# Mutating a nanobody against a Dps-family ferritin-like protein

The target is a DNA-binding ferritin-like protein of the Dps family, from Bacilli: MENKRSLLDCMLGLEEKKVWKAMEARAKELPESYYEDYKALQKYLWISGTGEWEQSKLIFNGLLDLLEELAAEGRQLTDVTGPDVAAFCDELAENKDWRDKYRQKLNKSVKLEEI

The binder is a nanobody, numbered sequentially along its chain rather than by an antibody scheme, and it started as: DVQLQASGGGSVQAGGSLRLSCVASQNISGMNTAGWYRQVPGSQRERVALILGRVRAYAGSVEGRFTISRDNAKNSIYLQMNNLKPEDSAVYYCRAQYYGDYWGQGTQVTVSS

Structure prediction before any mutation:
């Protein structure tokens, strides 16, 4: 058996894995309760998000910035998001450009008529 | 690619106000995070304020005195600074994250006692 596909798959994932590890290392420098908040946010966004890596990377880096600032000031996440943290996450994950593109594509596919 | 132009710095007496502006060279309406940082010579650059979606967060030393905002129609990020203190004297840098990490050139704020 040859592993040519495994080499190509490794190349496709290497940059993403490096970025993920860097974000994880940064998160682990947070105090324990803030690290747990980060992991909960990350899990929610991963389950409920678009699955688009570039958007996820931007959101996770922004959350790390926020949690670092909150940790430095001894503030809780809910002090700035309010009690509905999921609504805050949903707003961040909303990609109007992506949704508009998918909406247009669907409408075209279903409503196409011969001329 | 994206260029950020910071302005609005200057000299002011303690207790005074200044408004910093940061204008982007292209549309940044999809921008995830914006922020303001400051640096005193010989020290590391520190975060002063950030905005992530609807959420704003501030360093404790400026809480209640500084307000970060953005106007996507003008491709601009602002920092309103009220009740300024001598310890607020620094070079202020804006930051925006949008498919990259971009910094303004800095604008000097000097607060005299």
């Amino acid at each position: 058996m040859e592993n040519k596909r495994s080499l190509l798959d490794c190349m496709l994932g290497l940059e993403e894995k490096k970025v993920w590890k860097a974000m994880e290392a940064r998160a682990k420098e947070l105090p324990e309760s803030y690290y747990e908040d980060y992991k909960a946010l990350q899990k929610y966004l991963w389950i409920s998000g678009t699955g688009e890596w570039e958007q996820s990377k931007l959101i996770f880096n922004g959350l790390l910035d926020l949690l670092e600032e909150l940790a430095a000031e001894g503030r809780q996440l809910t002090d700035v998001t309010g009690p509905d943290v999921a609504a805050f996450c949903d707003e961040l994950a909303e990609n109007k450009d992506w949704r508009d593109k998918y909406r247009q594509k669907l409408n075209k596919s279903v409503k196409l008529e011969e001329i | 690619d994206v260029q950020l132009q910071a302005s609005g710095g200057g000299s002011v007496q303690a207790g005074g106000s200044l408004r910093l502006s940061c204008v982007a060279s292209q549309n940044i309406s999809g921008m995830n995070t914006a922020g303001w940082y400051r640096q005193v010579p010989g020290s590391q650059r520190e975060r002063v304020a950030l905005i992530l979606g609807r959420v704003r967060a501030y360093a404790g030393s400026v809480e209640g005195r500084f307000t970060i905002s953005r106007d996507n129609a003008k491709n601009s990020i602002y920092l309103q600074m009220n009740n300024l203190k001598p310890e607020d004297s620094a070079v202020y840098y804006c930051r925006a994250q949008y498919y990259g990490d971009y910094w303004g050139q800095g604008t000097q704020v000097t607060v005299s006692s």

Every structure and every binding outcome described here was computed by a model; none was measured in an experiment.

## Step 1: R54L, Y58H, A59W and R95H

This step combined three CDR2 mutations, R54L, Y58H and A59W, with R95H in CDR3. Predicted binding was far weaker, and the parent sequence stayed as it was. In the parent, R54 formed a salt bridge with the target's E91 and a hydrogen bond to the backbone of T81, while R95 formed a salt bridge with D65. The backbone of A59 hydrogen-bonded to E69, and Y58 made only slight contact with E69 and E73. The model did not settle on a reliable pose for the variant, so its new contacts cannot be read. A likely factor is that leucine at 54 can form neither a salt bridge nor a side-chain hydrogen bond, but the four changes cannot be separated.

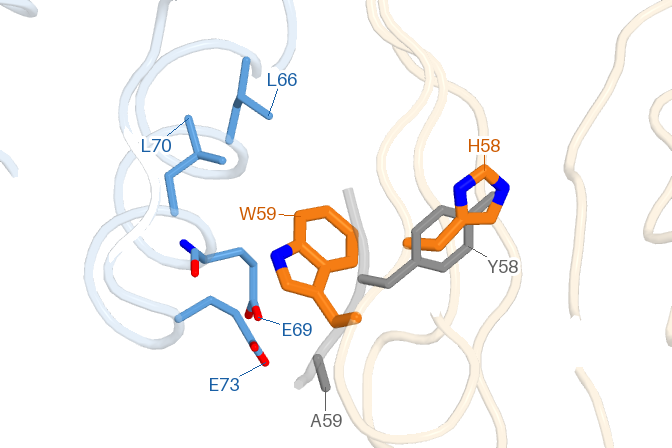
Close-up of A59W and Y58H with the target's L66, E69, L70 and E73; the old side chains are gray, the new ones orange and the target's residues blue. Here and below, any dashes link polar atoms that lie close in one sampled model; some don't hold up in repeat predictions, and the text doesn't count them.

## Step 2: T33W, L50D, R54K and Y58D

Here T33W in CDR1 was joined by L50D, R54K and Y58D in CDR2. The result was inferior by the score, and by a wide margin, so the parent sequence was kept. L50 had packed against the target's D65 and L66, and T33 had lightly touched G62 and D65. Again no trustworthy pose emerged. L50D and Y58D both bring negative charge close to acidic target residues, which probably hurt, though R54K and T33W may have contributed too.

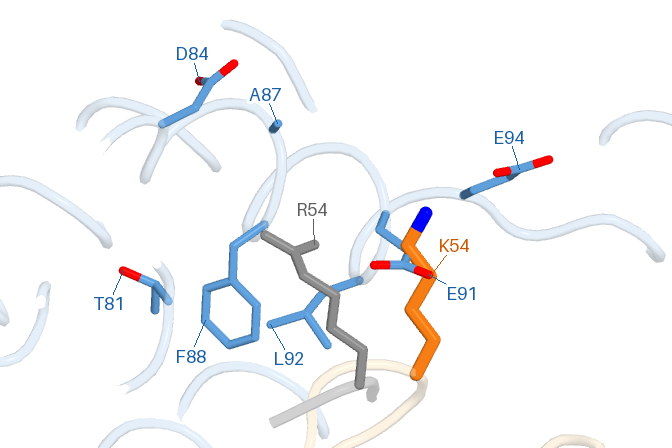
Close-up of R54K, laid onto the earlier design's pose, with the target's T81, F88, E91 and nearby residues.

## Step 3: G30T

G30T is a single mutation in CDR1. Computed binding was essentially unchanged, and the parent sequence was retained. Neither the glycine nor the threonine held a lasting contact with the target, which fits the flat result. The one difference was nearby, where the binder's T33 now packed against the target's G62.

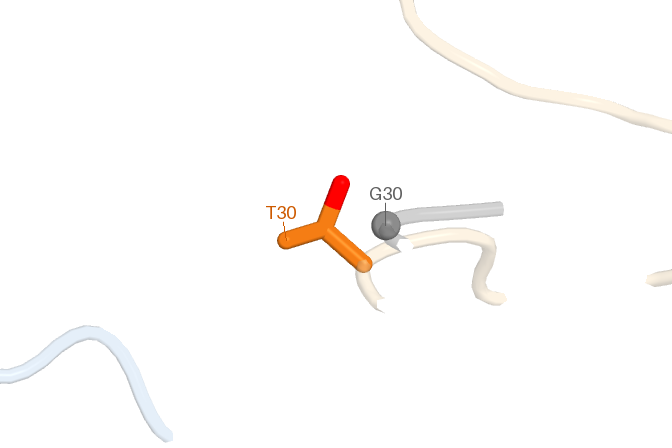
Close-up of G30T, where no target residue lies close enough to be drawn.

## Step 4: N32G

N32G, also in CDR1, removed a polar side chain. Predicted binding was stronger, and this variant became the new parent sequence. N32 had only grazed the target's L58 and I59, and G32 kept just a light touch on L58. Elsewhere, Y99 in CDR3 gained packing against the target's E54. These small shifts do not fully explain the gain, but the mutation was made alone, so the gain belongs to it.

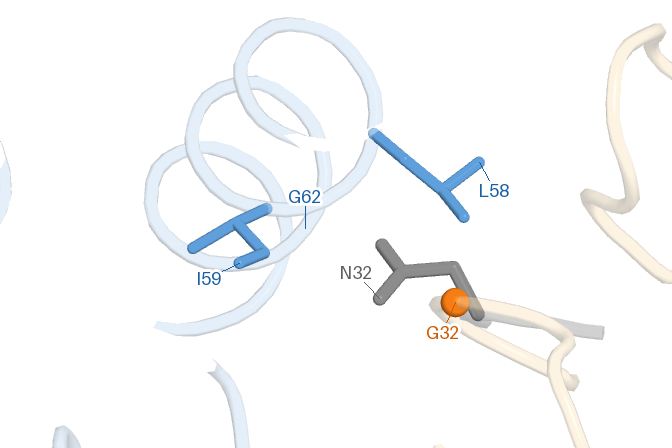
Close-up of N32G with the target's L58, I59 and G62.

## Step 5: L50I

L50I exchanged one apolar CDR2 side chain for another. By the score the two were level, and the parent sequence did not change. L50 packed against the target's D65, L66 and E69; I50 kept the first two and lost E69. The framework residue R47 also lost its salt bridge with D65, but it no longer sat close to the target's like-charged R26. The similar size and apolar character of leucine and isoleucine probably account for the even result.

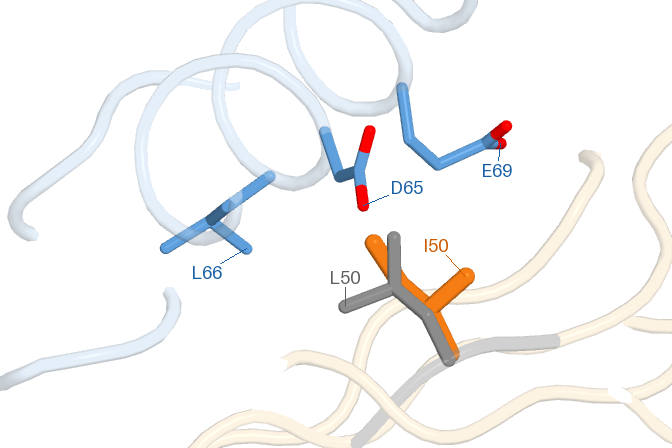
Close-up of L50I with the target's D65, L66 and E69.

## Step 6: G30N

G30N returned to CDR1 position 30, this time with asparagine. Computed binding neither rose nor fell appreciably, so the parent sequence stayed. G30 had brushed the target's L58 and N95, and N30 still touched N95, but only lightly. Y99 lost its packing against W98. The new polar side chain formed no hydrogen bond in the model, which may be why it brought no benefit.

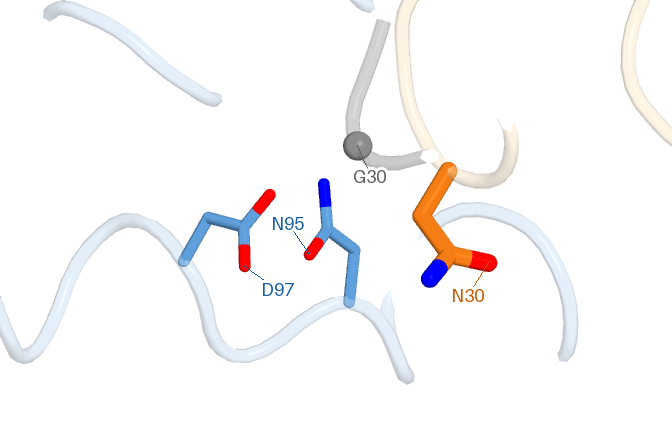
Close-up of G30N with the target's N95 and D97.

## Step 7: A59Y and R95N

This step paired A59Y in CDR2 with R95N in CDR3. Computed binding went down sharply, and the parent sequence was kept. Y59 packed against the target's E69 and A72, but the backbone hydrogen bond from position 59 to E69 was gone. N95 kept no steady contact, where R95 had formed a salt bridge with D65. Asparagine carries no charge to pair with that acid, a probable part of the loss, although the pair does not show how much each mutation cost.

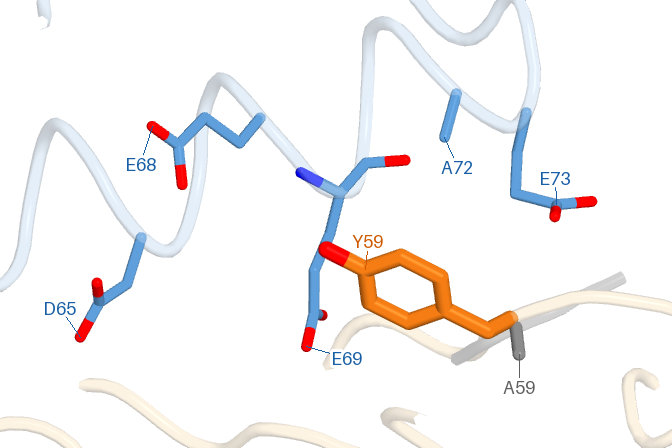
Close-up of A59Y with the target's D65, E68, E69, A72 and E73.

## Step 8: M31S and Q97D

M31S in CDR1 was tried together with Q97D in CDR3. The pair was superior by the score and became the new parent sequence. M31 had only skimmed the target's L58. S31 hydrogen-bonded to Q55 and to the backbone of L92, and packed against L58 and I59. Q97 had made loose contact with L58, N61, G62 and D65, whereas D97 packed against L58 alone. Serine can hydrogen-bond through its side chain where methionine's has little capacity to, a plausible source of the gain, but the two mutations were not tested apart.

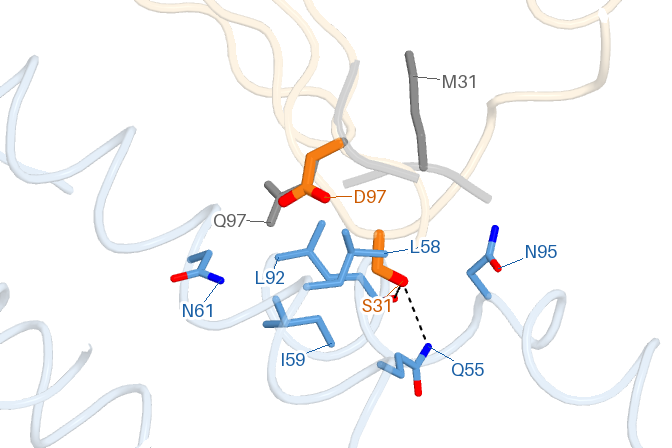
Close-up of M31S and Q97D, with the old binder laid onto the new pose, showing the target's Q55, L58, I59, N61, L92 and N95.

## Step 9: S29T, R54L, V55L and Y99F

Four mutations came together here: S29T in CDR1, R54L and V55L in CDR2, and Y99F in CDR3. Predicted binding was much weaker, leaving the parent sequence in place. L54 kept only a faint touch on the target's E91, losing the salt bridge there and the hydrogen bond to the backbone of T81. L55 still packed against V80, T81 and F88 but no longer against L66. F99 kept the tyrosine's packing against E54, L58 and W98, and T29 still lightly touched N95 and D97. S31 also lost both of its hydrogen bonds. The loss of polar contacts may underlie the drop, without showing which mutation mattered most.

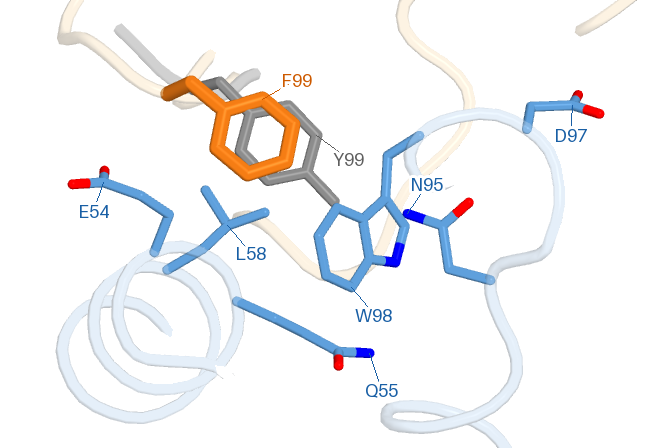
Close-up of Y99F with the target's E54, Q55, L58, N95, D97 and W98.

## Step 10: R54S

R54S tested CDR2 position 54 alone. Computed binding held steady, and the parent sequence was not replaced. The arginine's salt bridge with the target's E91 and its hydrogen bond to the backbone of T81 disappeared. In their place, S54 hydrogen-bonded to E91 through both its backbone and its side chain. Those new hydrogen bonds probably offset the lost charge pairing.

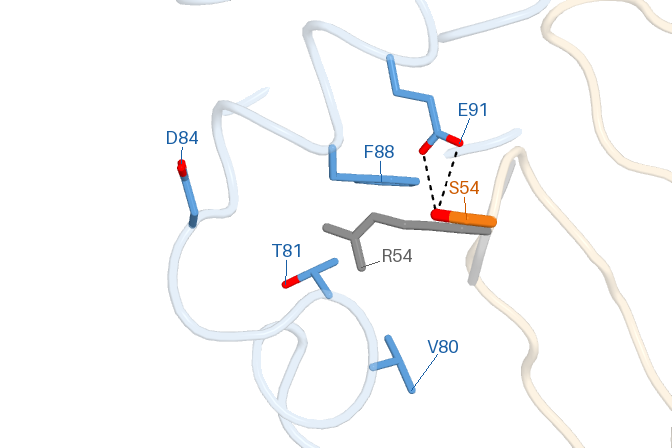
Close-up of R54S with the target's V80, T81, D84, F88 and E91.

## Step 11: A57S, R95H, Y98N and Y99R

A57S in CDR2 was combined with R95H, Y98N and Y99R in CDR3. The set was inferior by the score, and the parent sequence stayed. H95 lost the salt bridge with the target's D65, and R99 only grazed E54 and L58, where Y99 had packed against both and against W98. S57 touched E69 more loosely than A57 had, and N98 kept a slight contact with L58 but not D97. R47 also lost its salt bridge with E68. Swapping an aromatic ring for a charged chain beside W98 may have contributed, as may any of the other changes.

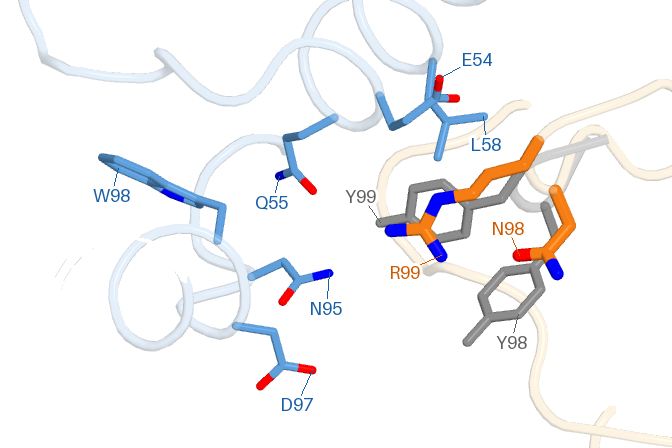
Close-up of Y99R and Y98N with the target's E54, Q55, L58, N95, D97 and W98.

## Step 12: L50K and R56L

Both mutations, L50K and R56L, lie in CDR2. Computed binding fell heavily, so the parent sequence was carried on. On paper K50 looked well placed, with a salt bridge to the target's E69 and a hydrogen bond to the backbone of D65, but it gave up the leucine's packing against D65 and L66. R47 lost its contacts with D65 and exchanged its E68 salt bridge for one with E73. Residue 56 merely touched V80 before and after. The likeliest reading is that a charged side chain suits the spot beside L66 poorly, though R56L was present as well.

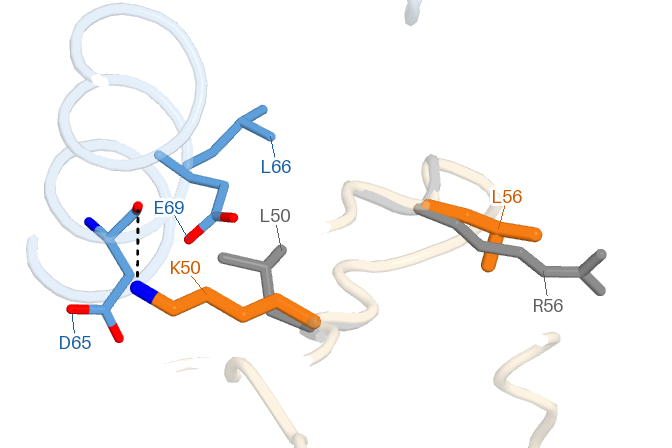
Close-up of L50K and R56L with the target's D65, L66 and E69.

## Step 13: G32D, L52T, Y58N and Y99F

This set placed G32D in CDR1, L52T and Y58N in CDR2, and Y99F in CDR3. Predicted binding was far weaker, and the parent sequence was unchanged. L52 had packed against the target's G62, L63, L66, F88 and L92, a largely apolar surface. The variant gave no dependable pose, so its contacts are unknown. Threonine is smaller and more polar than leucine and would probably fill that surface less well, but the other three mutations may share the blame.

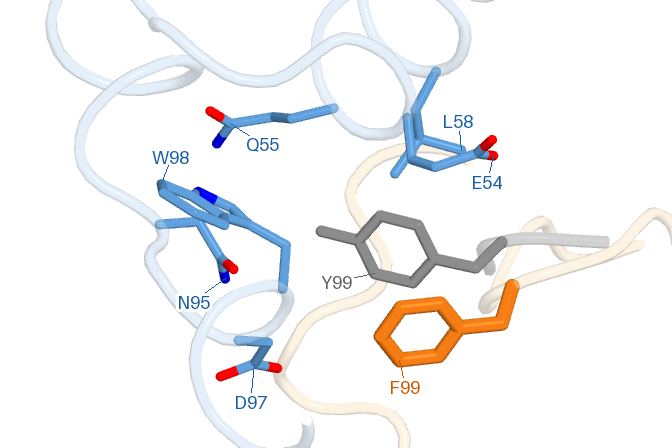
Close-up of Y99F, laid onto the earlier design's pose, with the target's E54, Q55, L58, N95, D97 and W98.

## Step 14: G30T, R54S, R56T and Y98N

G30T in CDR1 and R54S and R56T in CDR2 were joined by Y98N in CDR3. Predicted binding was stronger, and the set became the new parent sequence. T30 hydrogen-bonded to the target's N95, which G30 had only touched. S54 again made its backbone and side-chain hydrogen bonds to E91. T56 and N98 kept only light contacts, with V80 and L58 respectively. There were losses too, including S31's hydrogen bond to Q55. The new hydrogen bond at N95 may have helped, but the gain belongs to the set as a whole.

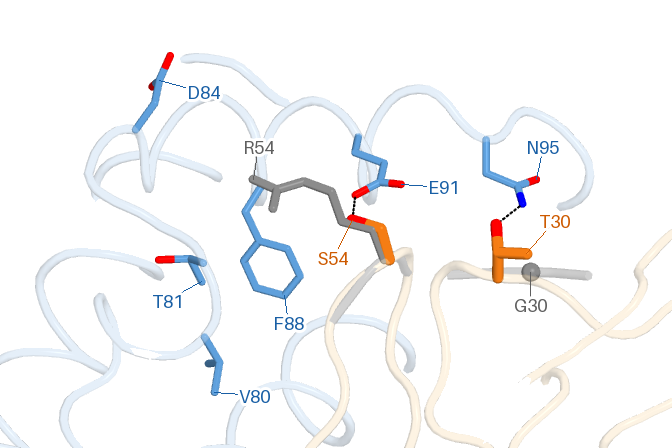
Close-up of R54S and G30T with the target's V80, T81, D84, F88, E91 and N95.

## Step 15: D97E

D97E lengthened an acidic CDR3 side chain. The score barely distinguished the two, and the parent sequence remained. D97 had packed against the target's L58; E97 touched L58 and N61 more loosely. Because the charge was the same, a similar result is unsurprising.

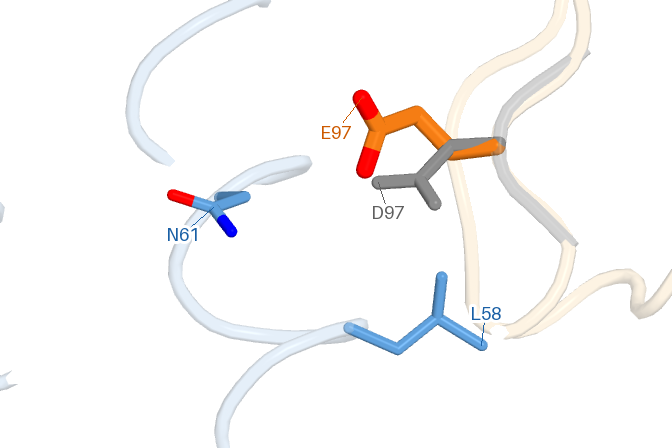
Close-up of D97E with the target's L58 and N61.

## Step 16: G32L

G32L put a large apolar side chain at CDR1 position 32. Computed binding went down, and the parent sequence was kept. L32 did pack against the target's L58, I59 and N95. Meanwhile S29 lost its hydrogen bond to D97, T30 its hydrogen bond to N95, and S31 its hydrogen bond to the backbone of L92. The bulkier side chain probably disturbed its polar neighbors, at a cost greater than the added packing repaid.

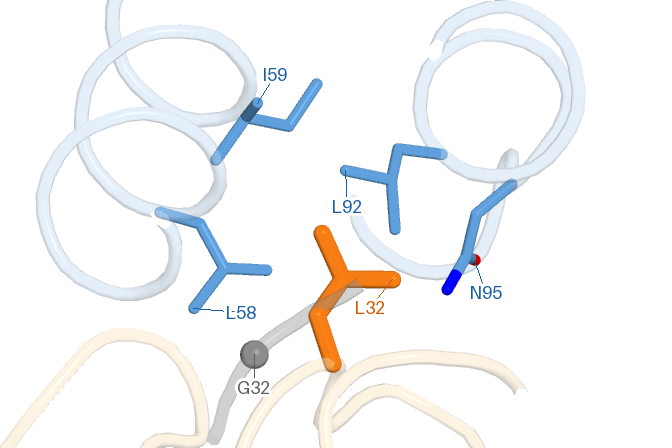
Close-up of G32L with the target's L58, I59, L92 and N95.

## The final design

The best design was the parent sequence set in step 14, predicted to bind far more strongly than the starting one: DVQLQASGGGSVQAGGSLRLSCVASQNISTSGTAGWYRQVPGSQRERVALILGSVTAYAGSVEGRFTISRDNAKNSIYLQMNNLKPEDSAVYYCRADNYGDYWGQGTQVTVSS

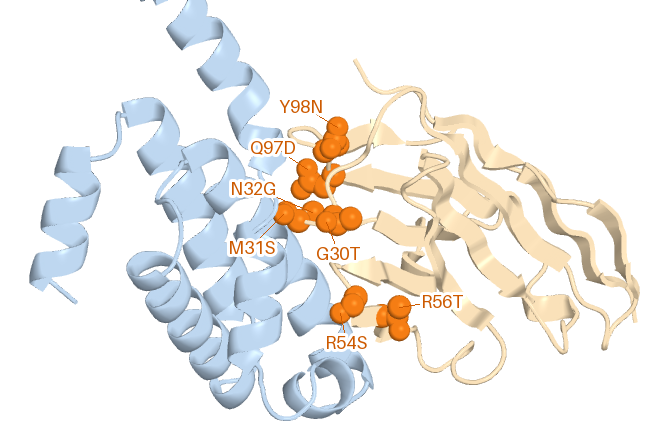
The whole final complex, with the target pale blue, the binder pale orange and the side chains that differ from the start shown as orange spheres.

## What this target wants from a binder

The predictions favor an apolar CDR2 center flanked by polar and positively charged contacts. L50 packs against the target's D65 and L66, and L52 against G62, L63, L66, F88 and L92. Isoleucine served equally well at 50, while sets with aspartate or lysine there did far worse. L52 was changed only once, within a losing set, so its importance rests mainly on its contacts.

The target's acidic residues favor partners that can pair with them. R47 reaches E68 and E69, and R95 reaches D65; every set that replaced R95 lost ground, though it was never changed alone. Position 54 needs hydrogen bonding to E91 more than it needs positive charge: serine matched arginine, while both sets with leucine did far worse. Position 59 is best left small, since the sets with tryptophan or tyrosine did far worse, again alongside other changes.

In CDR1, position 32 gives the clearest lesson, because glycine beat asparagine and leucine lost to glycine in single mutations. Its neighbors favor small polar side chains: S31 came in with a winning pair and T30 with a winning set, although threonine or asparagine at 30 made no difference alone in earlier parents. In CDR3, aspartate and glutamate were equivalent at 97. Y99 packs against E54, L58 and W98 and is best kept, as every set that changed it lost, though never in isolation.

The things to avoid are charge at position 50, bulk at 32 and, more tentatively, the loss of R95 or Y99.